# Reading nanobody substitutions against ribosomal protein uS15

A phenylalanine on one helix of bacterial small ribosomal subunit protein uS15 is the landmark of this site, with a valine, a second phenylalanine and several basic residues further along the helix. The binder is a nanobody (VHH), and each mutant is made from the current lead and compared with it. All structures and binding effects here come from predictions, and none has been measured.

Target sequence: MVEKKTTNIAEKNNSKKDVKKNDSGSSEFQVTVFTKRIKTLTEHLKINKKDHNTRRGLMRLVGKRKKILSYLKGKSTDRYDSIIKSLGLRR

Starting nanobody: EVQLVESGGGLVQPGGSLRLSCAASGGTFNTIADGWFRQAPGKEREFVAAIIADGGDTAYADSVKGRFTISADNSKNTAYLQMNSLKPEDTAVYYCAKLDRSLKIDWGQGTLVTVSS

Numbering runs sequentially along each chain and follows no antibody scheme. At the start, nanobody residues A33, F37, F47, A50 and L99 surround target F29, while I32, I52 and L99 meet target V33.

## D54T

A quick pass on D54T suggests no change in predicted binding. In this part of CDR2, neither aspartate nor the neutral threonine keeps a steady hold on the target. A hydrogen bond from nanobody D62 to target S82 disappears without apparent cost, and the starting design remains the current lead.

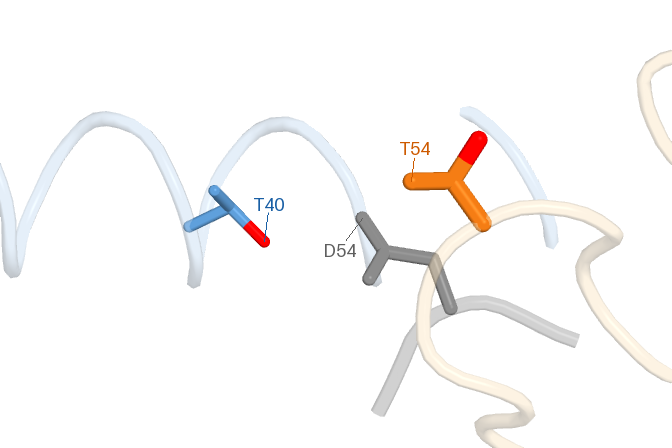
D54T is shown with target T40, with the old side chain in gray, the new one in orange and the target in blue. Only one of the repeated predictions is pictured each time, with dashes for its possible hydrogen bonds; a bond that most other predictions lack is treated as absent in the text.

## I105H

Binding-wise, the I105H mutant is predicted to be about unchanged. The CDR3 isoleucine only grazes target N22, S26, F29 and Q30, whereas histidine rests against target V19 and N22. The closer contact from this more polar ring brings no net benefit, so I105 stays.

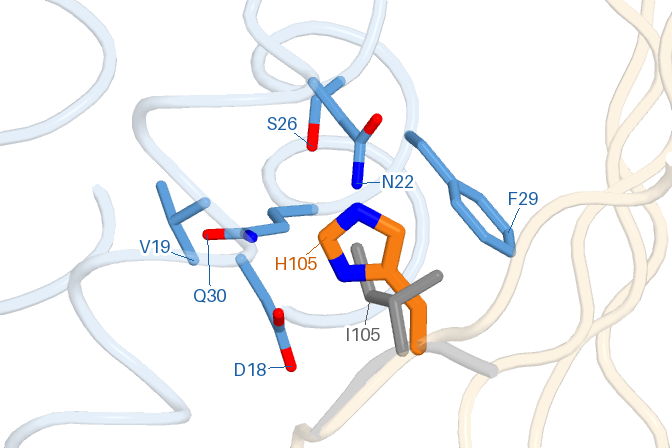
I105H is shown with target V19, N22, S26, F29 and Q30.

## A97D

Following A97D, the modelled complex is less stable. A97 sits at the base of CDR3, lightly touching target F29, and the mutant cannot be placed reliably on the target. A likely reason is that aspartate would have to shed water beside an aromatic ring that offers its charge little in return. Alanine is kept.

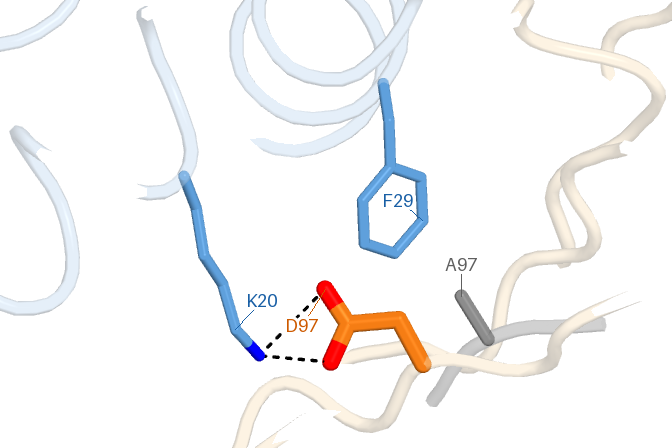
A97D is shown with target K20 and F29.

## D54S + L103Y

D54S + L103Y looks binding-neutral in the prediction. Serine in CDR2, like the aspartate before it, finds no lasting partner. In CDR3, tyrosine takes over leucine's contact with target F34, so there seems to be room for a ring, but neither substitution is carried forward.

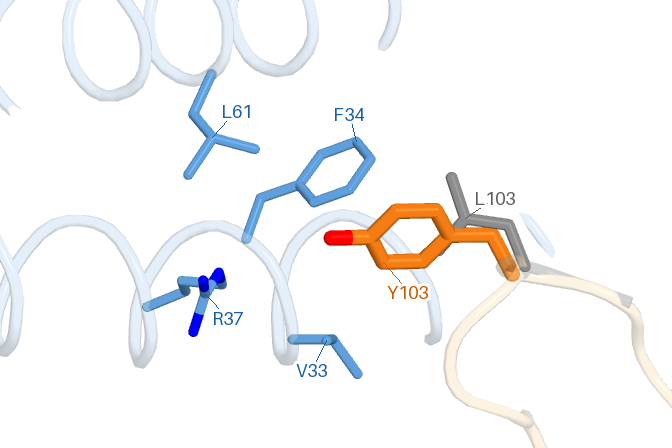
L103Y is shown with target V33, F34, R37 and L61, with the old binder laid onto the new pose.

## D34N + G35K

Predicted binding is impaired in the D34N + G35K mutant. Both original CDR1 residues brush target F29, and no dependable binding mode emerges once they change. A long, charged lysine could crowd that ring, although the loss of aspartate's charge may also matter. The pair is dropped.

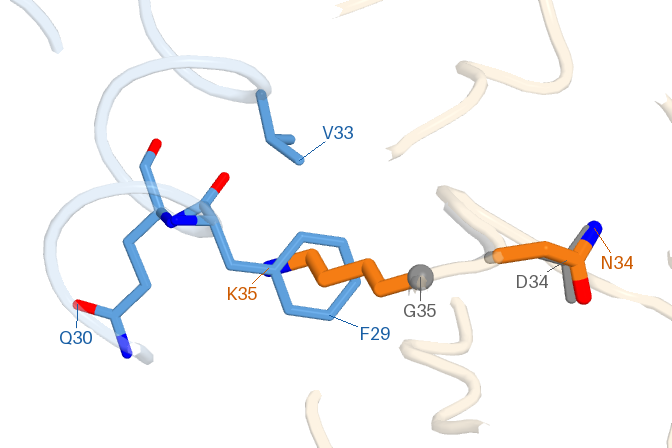
D34N + G35K is laid onto the earlier pose beside target F29, Q30 and V33.

## I52R + L99I

With I52R + L99I, the complex is expected to be less stable. In the current lead, I52 of CDR2 lies against target V33 and K36, and L99 of CDR3 against target F29 and V33. The mutant's placement is uncertain. Arginine may be repelled by target K36, or isoleucine's branching near the backbone may fit poorly, and neither is kept.

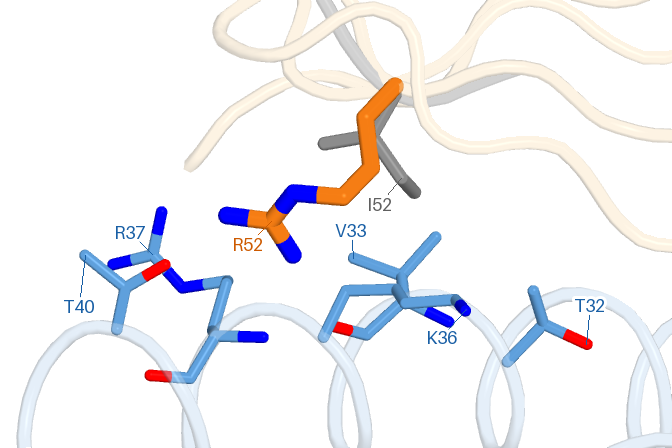
I52R is laid onto the earlier pose beside target T32, V33, K36, R37 and T40.

## G35I

A quick pass on G35I points to a large loss of predicted binding. This CDR1 glycine lies at the edge of target F29, and the isoleucine version finds no convincing way to dock. Glycine probably contributes by leaving space, which would explain why even a hydrophobic replacement suits this hydrophobic neighbour so badly. G35 stays.

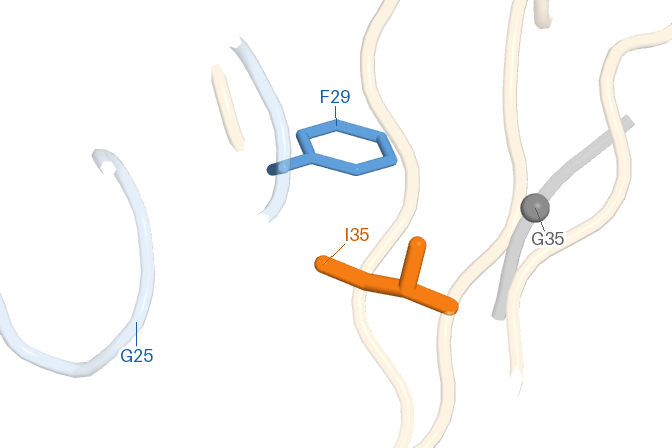
G35I is shown with target G25 and F29.

## L99F

Binding-wise, L99F is computed to be level with the current lead. The CDR3 ring retains leucine's contacts with target F29 and V33 and reaches Q30, while nanobody E44 gains a salt bridge to target R79. However, framework residues F37, F47 and D62 lose their contacts with target S26, G25 and S82, respectively. Gains and losses may cancel, and the substitution is not adopted.

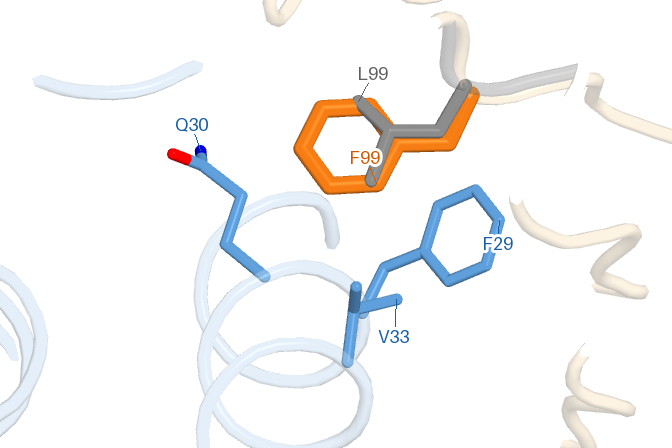
L99F is shown with target F29, Q30 and V33.

## I52S + L99G

Following I52S + L99G, the modelled complex is far more stable. Both positions give up close packing: S52 in CDR2 only skims target T32 and K36, and G99 in CDR3 only skims target F29 and V33.

The nanobody also shifts on the helix. In CDR1, I32 picks up target K36 and R37 and A33 picks up target V33, while A59 in CDR2 leaves target T32. Removing bulk plausibly lets CDR1 settle closer, though neither substitution can be credited alone. This mutant becomes the current lead.

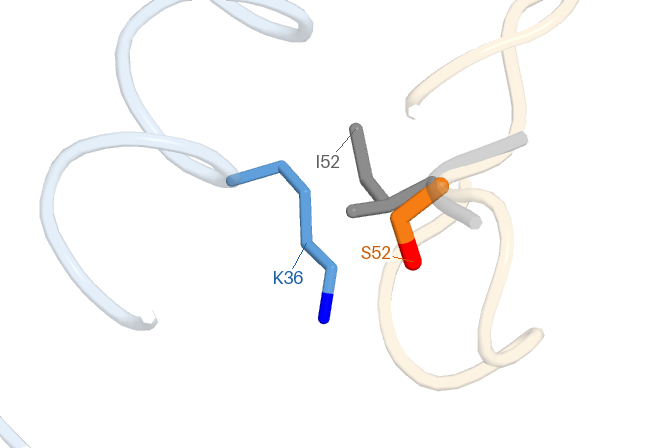
I52S is shown with target K36, with the old binder laid onto the new pose.

## L103F

L103F seems to hurt predicted binding. In the shifted pose, the CDR3 leucine contacts target F34 and R37, and phenylalanine extends that to target V33 and L61. The wider contact does not explain the setback, and the current lead keeps its leucine.

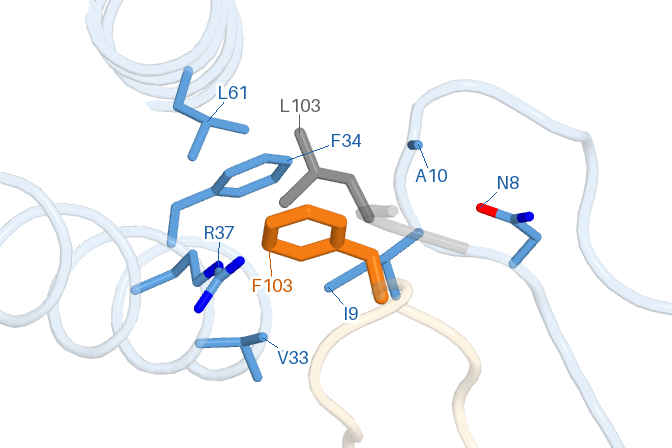
L103F is shown with target residues including V33, F34, R37 and L61.

## I32L

Predicted binding is improved in the I32L mutant. Both CDR1 side chains lie against target V33, K36 and R37, so the partners alone do not account for the gain. Leucine branches further from the backbone and may fit better along the hydrocarbon stems of the lysine and arginine. I32L joins the current lead.

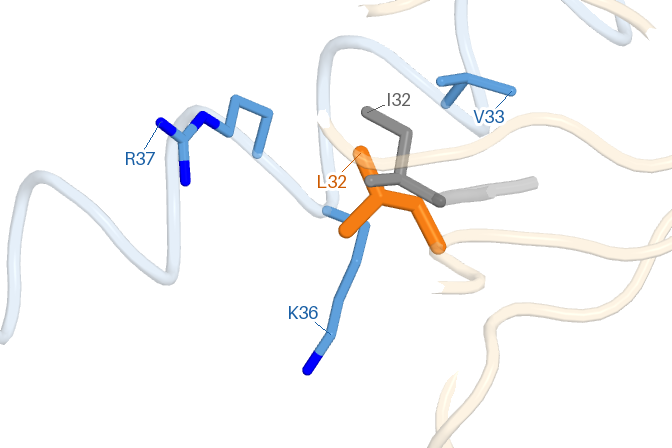
I32L is shown with target V33, K36 and R37.

## S52E

After S52E, the complex is predicted to be more stable. Serine makes only glancing contact with target T32, whereas glutamate runs along target K36 and forms a salt bridge with target K39. Nearby in CDR2, A53 gains a backbone hydrogen bond to target K36 as D54 loses the salt bridge it has by now formed with that lysine. A long acidic side chain appears well matched to this basic patch, and S52E is carried forward.

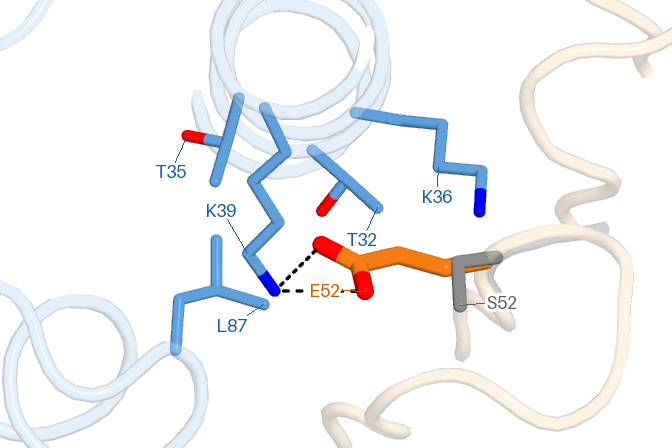
S52E is shown with target T32, T35, K36, K39 and L87.

## G35I + G99N

A quick pass on G35I + G99N predicts much weaker binding. These glycines, in CDR1 and CDR3, both border target F29, and G99 also borders target V33. The mutant has no trustworthy bound arrangement. G35I is very damaging by itself in the starting design, so it could be enough here, leaving asparagine's effect unknown. Both glycines stay.

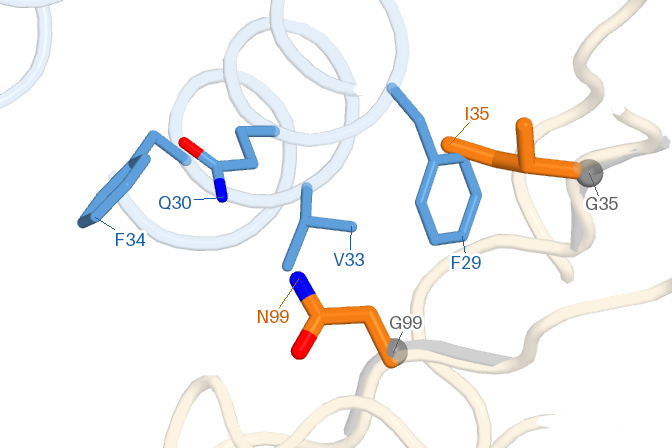
G35I + G99N is laid onto the earlier pose beside target F29, Q30, V33 and F34.

## D34E + G99A

Binding-wise, D34E + G99A is predicted to be severely impaired. Glutamate in CDR1 remains as marginal to target F29 as aspartate is. Alanine in CDR3 makes firmer contact than glycine with target F29 and V33, and nanobody L103 gains target A10.

Those contacts give no obvious reason for the drop. The added methyl may hinder close seating in the shifted pose, or the longer acid may disturb the nanobody itself. The pair is discarded.

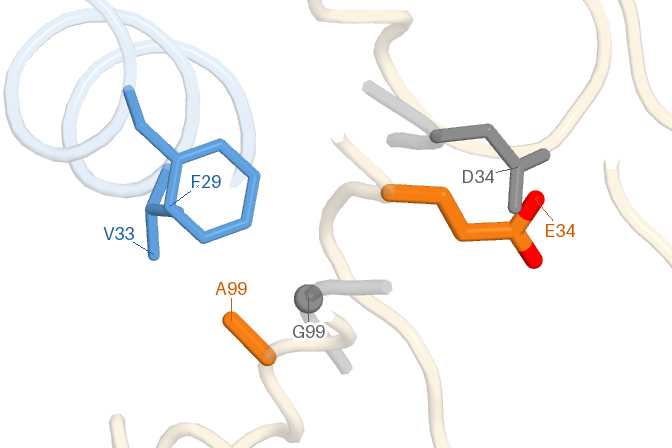
D34E + G99A is shown with target F29 and V33.

## L103F on the L32, E52 background

Following L103F, the modelled complex is this time more stable. As before, the CDR3 ring keeps target F34 and R37 and adds target V33 and L61, a largely hydrophobic patch.

The partners match those of the earlier attempt, so they cannot explain the reversal. What differs is the presence of I32L and S52E, which may seat the nanobody so that the ring fits more comfortably. L103F enters the current lead, a reminder that a rejected substitution can deserve another try once the interface has changed.

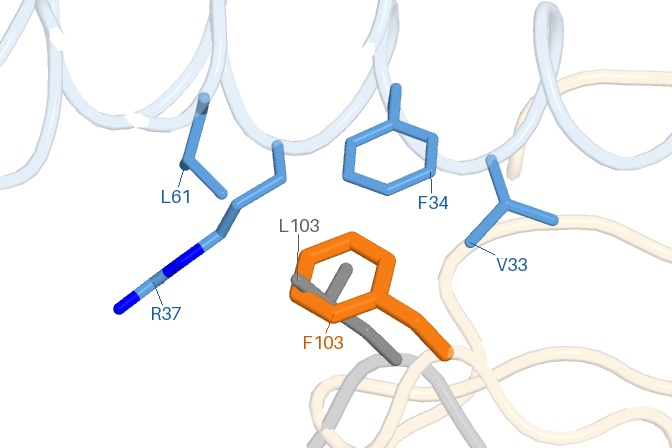
L103F is shown with target V33, F34, R37 and L61.

## L32W + D54W

L32W + D54W seems to hurt badly in the prediction. In CDR1, tryptophan holds target K36 and R37 but trades V33 for T40, and nanobody A50 loses target F29. Position 54 in CDR2 only grazes target K36 either way. The bulk at 32 may lever the nanobody off the hydrophobic patch, but the two effects are not separated, and neither tryptophan is kept.

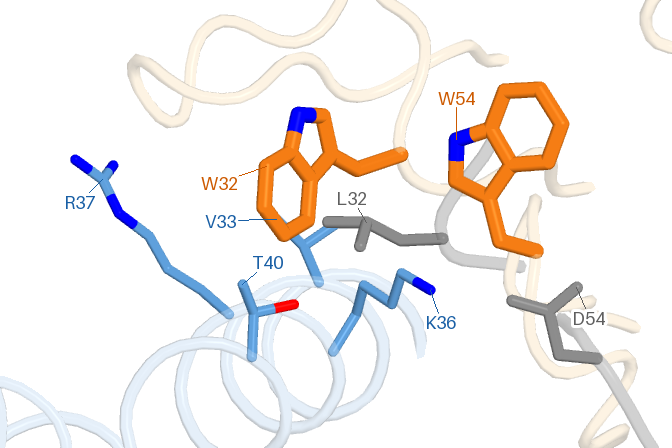
L32W + D54W is shown with target V33, K36, R37 and T40.

## L32V

Computed binding is greatly impaired in the L32V mutant. Valine in CDR1 still meets target V33, K36 and R37, so no lost partner explains it. Valine and isoleucine both branch next to the backbone and both trail leucine, which suggests that shape and reach matter here. L32 stays.

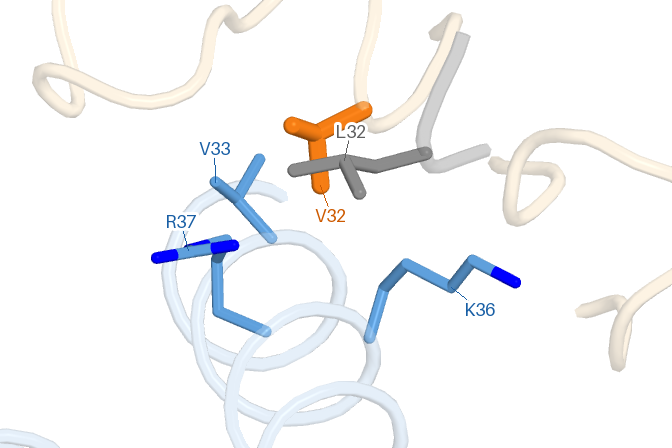
L32V is shown with target V33, K36 and R37.

## A33D

With A33D, the complex is expected to be far less stable. This CDR1 alanine nestles against target F29 and V33, and the mutant cannot be positioned with any certainty. Aspartate probably pushes both charge and extra volume into a tight nonpolar spot, so alanine is retained.

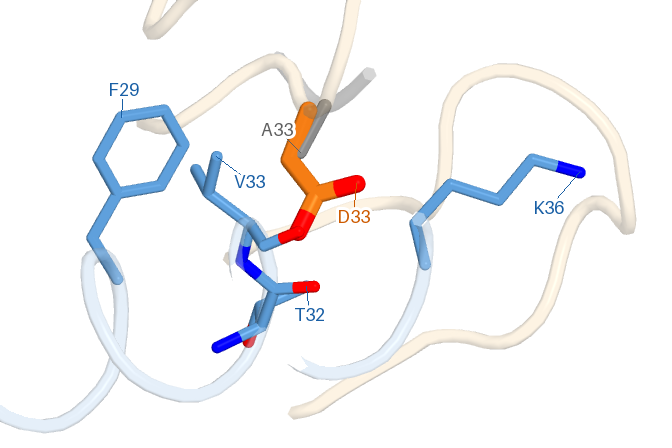
A33D is laid onto the earlier pose beside target F29, T32, V33 and K36.

## What uS15 wants from a binder

The best design overall carries I32L + I52E + L99G + L103F. It is predicted to bind far better than the start, and its interface is modelled with confidence.

Final nanobody: EVQLVESGGGLVQPGGSLRLSCAASGGTFNTLADGWFRQAPGKEREFVAAIEADGGDTAYADSVKGRFTISADNSKNTAYLQMNSLKPEDTAVYYCAKGDRSFKIDWGQGTLVTVSS

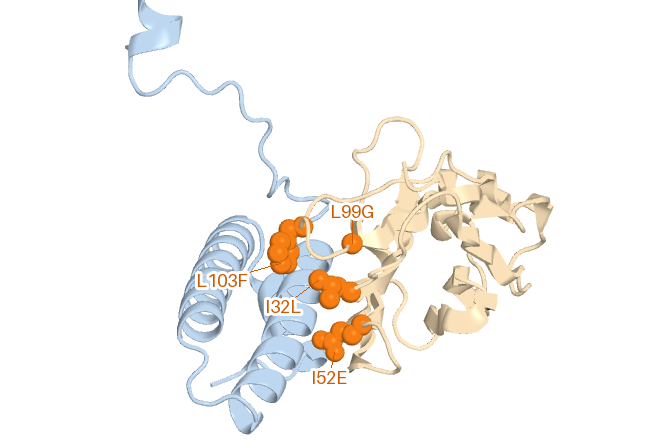
The whole final complex shows the target in pale blue and the nanobody in pale orange, with side chains that differ from the start as orange spheres.

The predictions favor a nonpolar cradle for target F29, lined by nanobody A33, F37, F47, A50, A97 and I105. Glycine is preferred at neighbouring positions 35 and 99, although the evidence for G99 comes only from paired substitutions. Further along the helix, they favor leucine at 32 against target V33, K36 and R37. Phenylalanine at 103 reaches target V33, F34, R37 and L61, but is favored only in the background containing L32 and E52.

Polar contacts border this core. Nanobody E52 and D57 pair with target K39, the backbone of nanobody A53 bonds to target K36, and framework D62 and K65 hydrogen-bond to target S82.

The predictions argue against aspartate at nanobody positions 33 and 97, bulk at 35 and valine at 32. Paired substitutions also cast doubt on arginine at 52 and tryptophan at 32. Overall, they favor leaving room for target F29, matching hydrophobic shapes around target V33, and offering an acidic side chain to the target's lysines.